User: The target is a cyclic nucleotide-binding domain-containing protein from Enterococcaceae, with this sequence: MARLIENEIVVDYYKSKLDSRFPKYLQMNLFEYSGNEDIVIEQKSIQSLYYLVAGEVKVYNVLENGEEFVVAINSSPEIFGEIEFFQNVDTLYNIKSLGTSYMLVINFVELNKNADNLQLNHFLTEKLSRKLYVKSNNSIIHLNLSIDGRLANIIYHKTKEENSNIITLNIRETAAIINSSHRHVNRVLQRWDKKQIITRNSGTINVRDLSFFEDFSLDRSYKFQ

The starting design is a 63-residue minibinder: MSDIFDLIDLASLAGDPDEVEAAVPEVVAEYRDSDSAEGQEQLREALEELREIEEEIEEEEER

Co-folded model of the target and the binder:
């Protein structure tokens, strides 16, 4: 259960972390979420904007077979509810805390009272534009590659970014961005290790056959928020 | 007492914004429910020190 934090010292601290274009005089409530706690439930009425000021959340849908489809793992700072606000639609995703997380929550009525605020509108426009850019870029990768190919794309571009055939992967984040599970990612890596395409050592991957991965380059890497 | 200010000192010595950000929830959890004026003043002091450290890190990164 979310905890409303009324201590003004704590509230003022987290308000100080808001983007300078976001008006601090808006009526806001600060909520603390424990790890693995529901923040937003998909396909429900939503009346507030959520501003993640500390912590990390999982953004996902639940498929008809009950399995989770993870859309993103987001760390502070990030906002949620802005799409639903402008489109006047029910929530698009579930959002769940991964560890202790803090949200400043602003009711849509309060946002509407400030609809002419240029700085606020610039902030929201920039956030929506960034989300669209990331989604658009990553959708091209998803349309052109299987899940295994998406993993290969990440590995290839990481070798180029790090200028090394020895790389590290965050399995949880990788699985989320390619729309898979950490179990599937590990299974694919184990198969490539067995075939000597890579060698796995405790947290690192040595790419033994770079040309295998180059076929999945697309000359396009994933973008992040 | 080995307290939250020791954690703040370690975060400051690290000079890492992630360590500073990780310390804030610990400070909040330690003091947020204190009824005493002394506990609330310690909360204020701890959060203010963390903010000053964050500002110092940001200023050095801009240079």
């Amino acid at each position: 259960m979310a905890r409303l934090i009324e201590n003004e010292i704590v509230v003022d601290y987290y308000k100080s972390k808001l983007d300078s274009r976001f008006p601090k005089y808006l009526q806001m409530n600060l909520f603390e979420y424990s790890g693995n706690e529901d923040i937003v439930i998909e396909q429900k009425s939503i009346q507030s904007l959520y501003y993640l000021v500390a912590g990390e959340v999982k953004v996902y849908n639940v498929l008809e077979n009950g399995e989770e489809f993870v859309v993103a793992i987001n760390s502070s700072p990030e906002i949620f509810g802005e799409i639903e606000f402008f489109q006047n639609v029910d929530t698009l995703y579930n959002i769940k805390s991964l560890g202790t997380s803090y949200m400043l929550v602003i009711n849509f009525v309060e946002l509407n009272k400030n609809a002419d605020n240029l700085q606020l509108n610039h902030f929201l426009t920039e956030k929506l534009s960034r989300k669209l850019y990331v989604k658009s870029n990553n959708s091209i990768i998803h349309l052109n590659l299987s899940i295994d190919g998406r993993l290969a794309n990440i590995i290839y571009h990481k070798t180029k970014e790090e200028n090394s055939n020895i790389i590290t992967l965050n399995i949880r984040e990788t699985a989320a961005i390619i729309n898979s599970s950490h179990r599937h990612v590990n299974r694919v890596l184990q198969r490539w290790d067995k075939k000597q395409i890579i060698t796995r050592n405790s947290g690192t991957i040595n790419v033994r056959d770079l040309s295998f991965f180059e076929d999945f380059s697309l000359d396009r890497s994933y973008k992040f928020q | 007492m080995s307290d939250i200010f020791d954690l703040i000192d370690l975060a400051s010595l690290a000079g890492d914004p992630d360590e500073v950000e990780a310390a804030v929830p610990e400070v909040v959890a330690e003091y947020r429910d204190s009824d005493s004026a002394e506990g609330q003043e310690q909360l204020r002091e701890a959060l203010e020190e963390l903010r000053e450290i964050e500002e110092e890190i940001e200023e050095e990164e801009e240079r």

Where does it sit?

Model: Its second and third helices lie against a helical stretch of the target carrying Ile9, Val10, Tyr13, Tyr14 and Lys17. The site extends to the target's Glu32 and Tyr102, on strands, and Arg3, Asn7 and Ser76, in loops. All structures and binding effects here come from computational prediction, not measurement. Each trial mutates the best binder so far, the incumbent, and is compared with it.

User: What is the verdict on Val24 to Ala with Glu49 to Arg?

Model: Predicted to be beneficial, so both mutations are carried forward. In helix 2, Val24 rests against the target's Tyr13 and Tyr14, while the smaller Ala keeps only Tyr13. Position 49, in helix 3, makes no lasting target contact as either residue. The contacts don't explain the gain, and neither mutation can be credited alone.

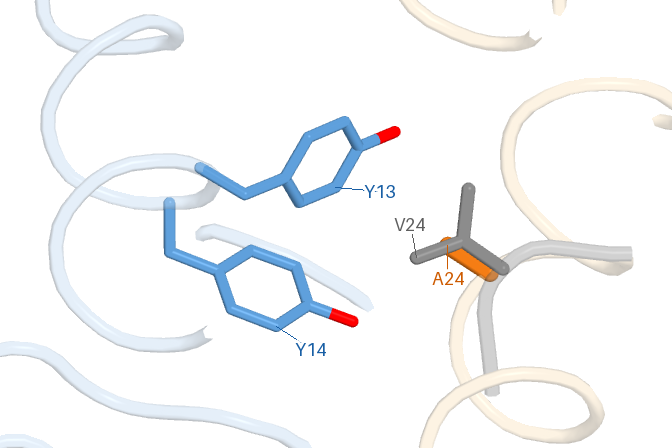
Val24 to Ala beside the target's Tyr13 and Tyr14, with the old side chain gray, the new one orange and target residues blue. Dashes in these pictures mark polar contacts in a single prediction; the text follows the consensus of the predictions, so the two can differ.

User: Does the binder bind better with Leu43 to Ala?

Model: No, far worse in the prediction. Leu43, in helix 3, nestles against the target's Ile9 and Val10, and with Ala the binder has no reliable placement. A methyl group is probably too short to cover that hydrophobic patch.

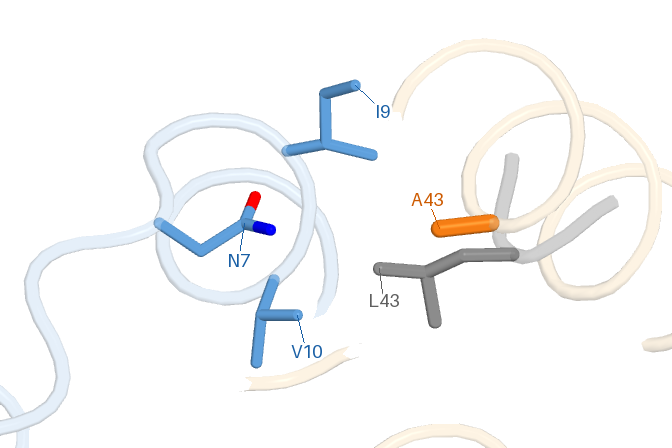
Leu43 to Ala, with the target's Asn7, Ile9 and Val10.

User: Does Arg32 to Tyr raise binding?

Model: No, predicted binding falls sharply. The binder's Arg32, in helix 2, forms a salt bridge with the target's Glu32 and lies against the target's Arg3 despite their shared charge. With Tyr, no convincing complex emerges, plausibly because a neutral ring cannot replace the charge pairing.

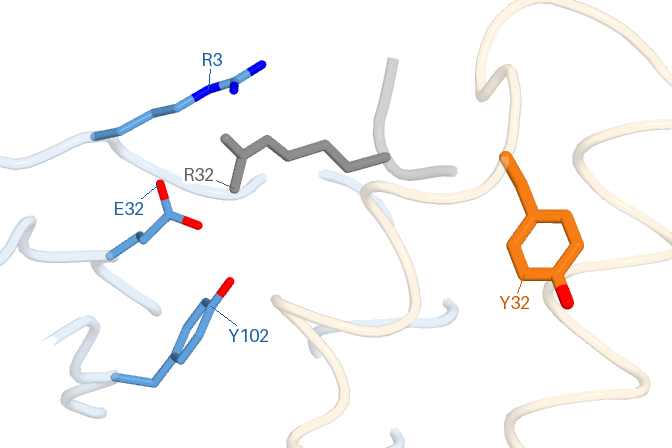
Arg32 to Tyr, overlaid on the earlier design's pose, with the target's Arg3, Glu32 and Tyr102.

User: Say whether Leu43 to Gln hurts or helps.

Model: It hurts predicted binding. Gln gives up the packing on the target's Ile9 and Val10 and hydrogen-bonds to its Asn7 instead. The binder's Gln40 loses its own bond to Asn7, and Asp33 loses its salt bridge to the target's Arg3. Taken with Ala, this suggests position 43 needs both bulk and nonpolar character.

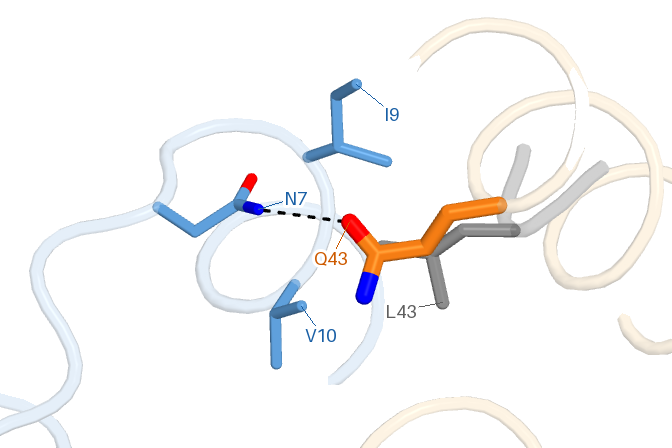
Leu43 to Gln, with the target's Asn7, Ile9 and Val10.

User: Should Glu21 to Phe with Ala24 to Met count as a gain-of-binding variant?

Model: No, it is predicted to lose a great deal, and its position on the target becomes uncertain. In the incumbent's helix 2, Glu21 hydrogen-bonds to the target's Ser76 and Ala24 sits against its Tyr13. Phe cannot make that bond, and Met may crowd the tyrosine, but their effects can't be separated.

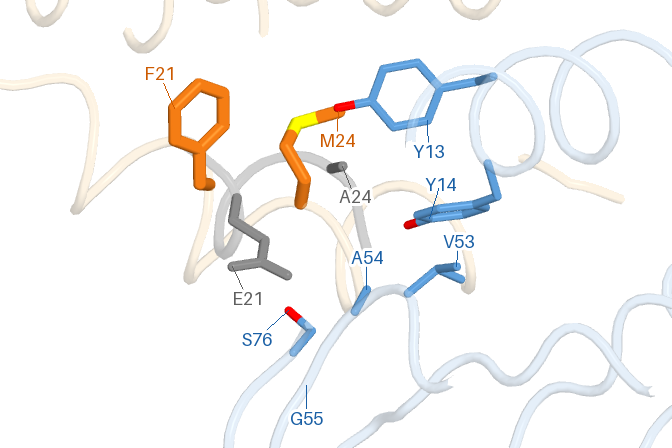
Glu21 to Phe and Ala24 to Met, with the target's Tyr13, Tyr14, Val53, Ala54, Gly55 and Ser76.

User: And the verdict on Asp33 to Tyr?

Model: Strongly detrimental, as modelled. Asp33, in the loop after helix 2, forms a salt bridge with the target's Arg3. The Tyr variant finds no dependable pose, which suggests the negative charge helps anchor this edge of the interface.

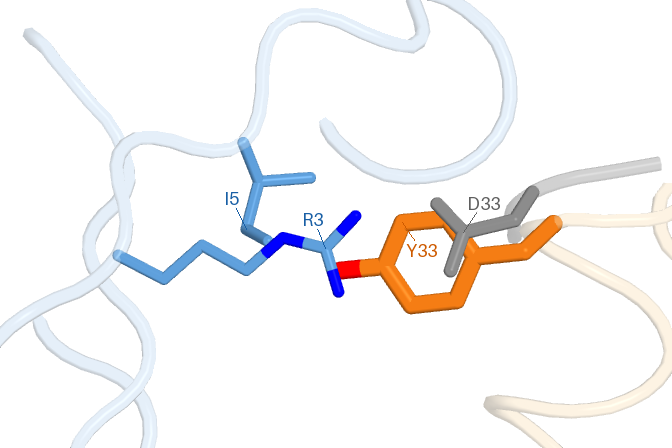
Asp33 to Tyr, overlaid on the earlier design's pose, with the target's Arg3 and Ile5.

User: Is binding better with Leu50 to Ala and Glu54 to Leu?

Model: No, it is predicted to be much worse, with no trustworthy docking. Both sit in helix 3, where Leu50 only grazes the target's Tyr13, while Glu54 hydrogen-bonds to that tyrosine and pairs with the target's Lys17. Losing those polar links is a plausible cause, though the smaller residue at 50 could also matter.

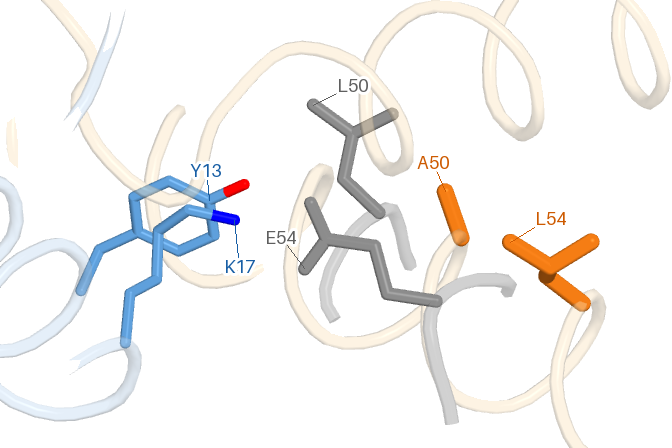
Glu54 to Leu and Leu50 to Ala, overlaid on the earlier design's pose, with the target's Tyr13 and Lys17.

User: Quick question: does Ala29 to Val make it bind better?

Model: Yes, computed binding goes up, and Val29 joins the incumbent. Ala29, in helix 2, has no consistent contact with the target, whereas Val just brushes its Glu32, Thr100 and Tyr102. The extra methyl groups may fill a little space there, though such light contact is only a tentative explanation.

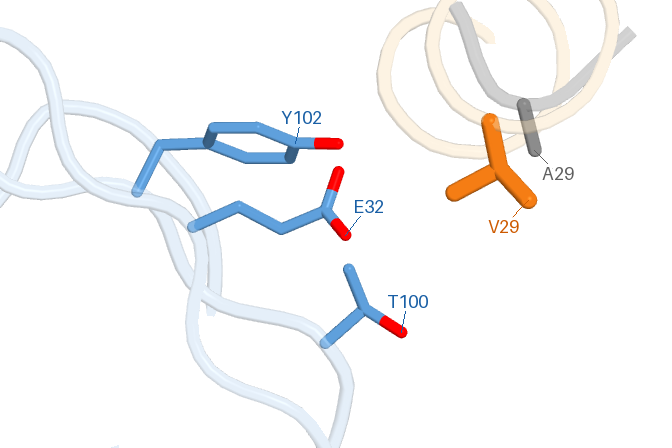
Ala29 to Val, with the target's Glu32, Thr100 and Tyr102.

User: Does Pro25 to Ile help or hurt?

Model: It helps greatly in the prediction, and is kept. Pro25, in helix 2, packs against the target's Tyr102, and Ile reaches Ala54 and Thr100 as well. Nearby, the binder's Glu21 gains packing on the target's Ala54 and a hydrogen bond to its Gly55 backbone. Val28 picks up the target's Tyr14, although Arg51 leaves Tyr13. The larger hydrophobic side chain probably fits this surface better, and removing proline may also steady the helix.

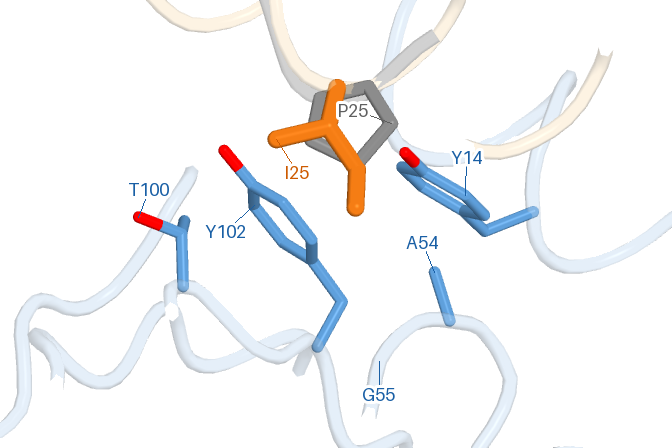
Pro25 to Ile, with the target's Tyr14, Ala54, Gly55, Thr100 and Tyr102.

User: Is Asp35 to Pro a gain-of-binding variant?

Model: No, predicted binding is neutral, so Asp stays. Neither residue holds a contact with the target from this loop position. Elsewhere, the binder's Arg51 regains the target's Tyr13 and Leu43 loses Val10, with little net effect.

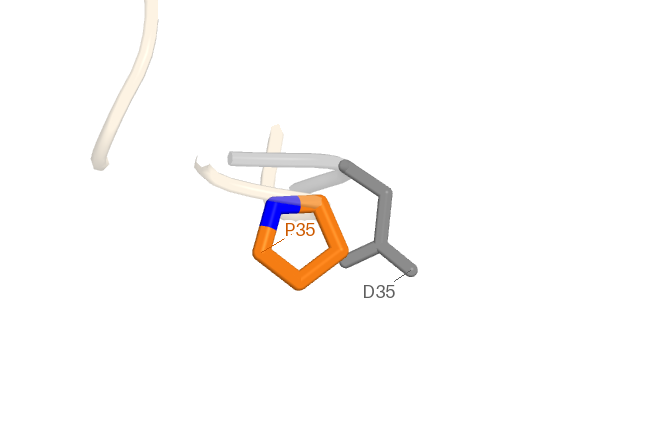
Asp35 to Pro, with no target residue near enough to draw.

User: What is the verdict on Glu54 to Asp with Glu60 to Leu?

Model: Neutral in the prediction, and neither is adopted. The shorter Asp keeps the salt bridge to the target's Lys17, which may be why little changes. Position 60, near the end of helix 3, stays clear of the target either way.

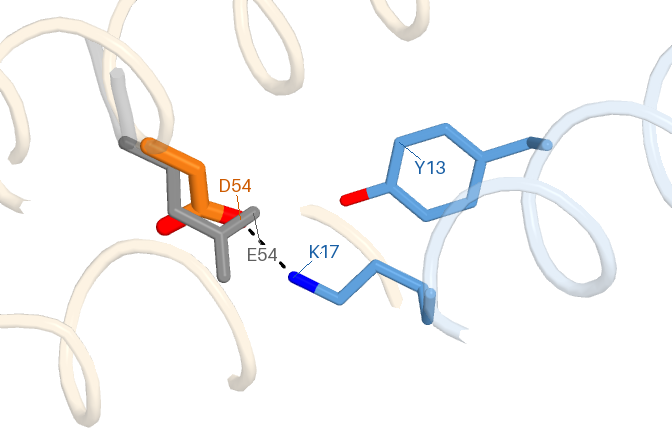
Glu54 to Asp, with the target's Tyr13 and Lys17.

User: Does it bind better with Ile4 to Ala and Ser12 to Ala?

Model: No, the modelled binding is about the same, and the incumbent stands. Both lie in helix 1 and have no stable target contact before or after, consistent with their lying outside the interface.

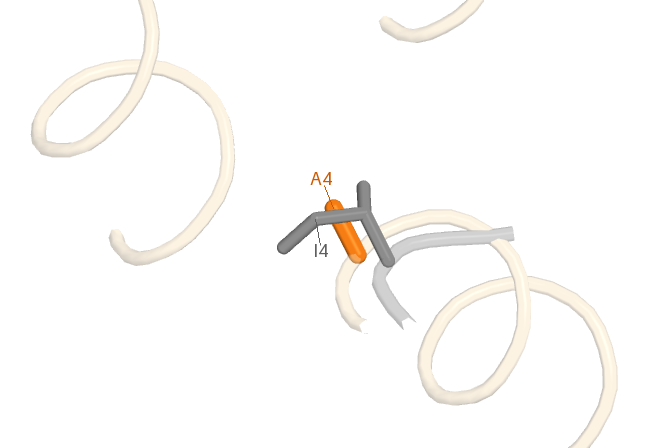
Ile4 to Ala, with no target residue near enough to draw.

User: Does Arg32 to Tyr raise binding now that Ile25 and Val29 are in place?

Model: No, it is again predicted to bind far worse. In this incumbent, Arg32 packs on the target's Arg3 and Glu32, forms the salt bridge with Glu32 and makes a backbone hydrogen bond with Asn7. Tyr keeps none of these, and the binder shifts. Its Glu21 lets go of the target's Ala54, Gly55 and Ser76, and its Asp18 takes over at Ala54 and Gly55. Arg32 appears to help set the whole pose.

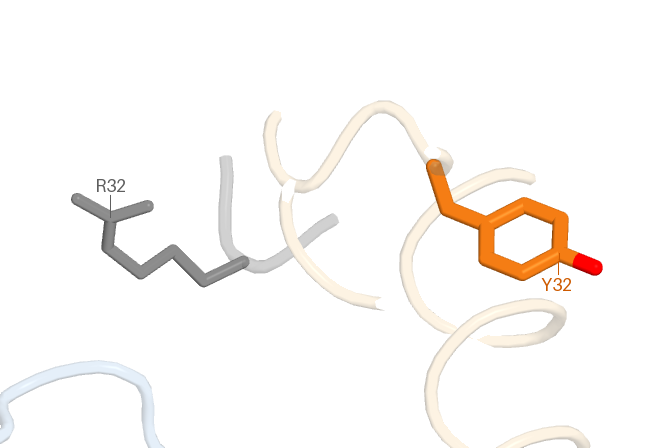
Arg32 to Tyr, with the old binder overlaid on the new pose and no target residue near enough to draw.

User: Say whether Val28 to Glu with Arg51 to Leu hurts or helps.

Model: The pair hurts predicted binding and is dropped. Val28, in helix 2, packs among the target's Val10, Tyr14 and Tyr102. Glu keeps the packing on Val10 and Tyr102 and hydrogen-bonds to both tyrosines, but brings negative charge near the target's Glu32. In helix 3, Leu51 removes a like-charge approach to the target's Lys17 and packs on Tyr13.

Meanwhile, the binder's Ile25 loses the target's Ala54 and Thr100, and Arg32 trades packing on Arg3 for contacts with Ile5, Asn7 and Tyr102. The charge at 28 is the likelier culprit, but this trial doesn't isolate it.

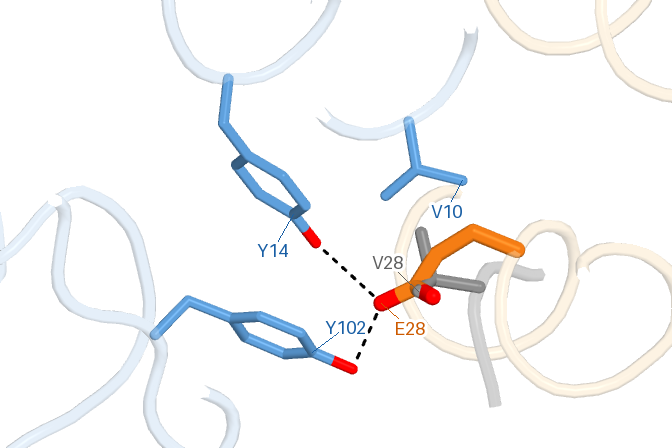
Val28 to Glu, with the target's Val10, Tyr14 and Tyr102.

User: Should Glu54 to Asp on its own be considered a gain?

Model: No, predicted binding is essentially unchanged, so Glu stays. Either acid reaches the target's Lys17, suggesting that this small difference in length matters little while the charge is kept.

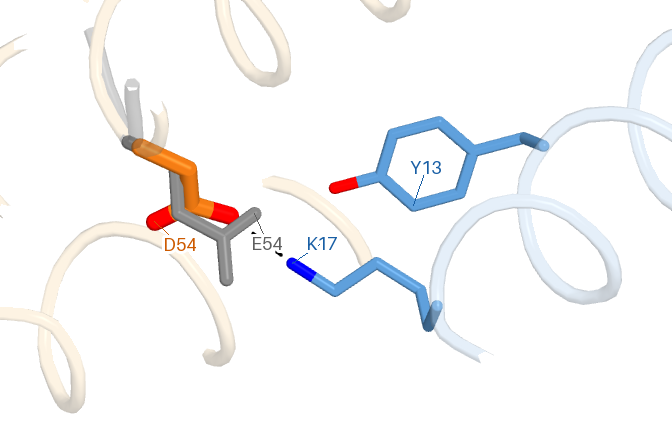
Glu54 to Asp as a single mutation, with the target's Tyr13 and Lys17.

User: Which design comes out best overall?

Model: The one carrying Val24 to Ala, Pro25 to Ile, Ala29 to Val and Glu49 to Arg. It is predicted to bind far better than the start, with a confidently modelled interface.

Its sequence is: MSDIFDLIDLASLAGDPDEVEAAAIEVVVEYRDSDSAEGQEQLREALERLREIEEEIEEEEER

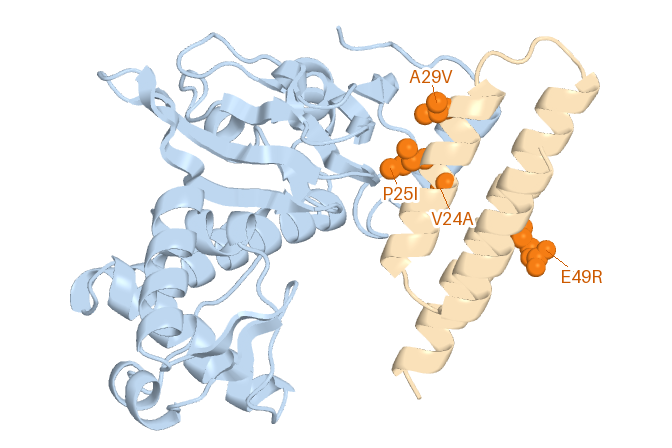
The whole final complex, with the target pale blue, the binder pale orange and side chains that differ from the start as orange spheres.

User: What does this target want from a binder?

Model: The predictions favor a hydrophobic center. The binder's Ile25 covers the target's Ala54, Thr100 and Tyr102, with Val29 alongside. Val28 meets Val10, Tyr14 and Tyr102, Leu43 covers Ile9 and Val10, and Ala24 and Leu47 rest on Tyr13.

Around that center, they favor matched polar partners: the binder's Arg32 for the target's Glu32, Asp33 for Arg3, and either acid at 54 for Lys17. The best design also has Glu21 bonding to the target's Gly55 and Ser76, and Gln40 to its Asn7.

They argue against Tyr at binder positions 32 or 33, a small or polar residue at 43, and proline at 25. Bulky hydrophobic residues at 21 and 24, Glu at 28 and Leu at 54 also look risky, though each is seen only alongside another mutation. The changes tried at 4, 12, 35 and 60, away from the target, make little predicted difference.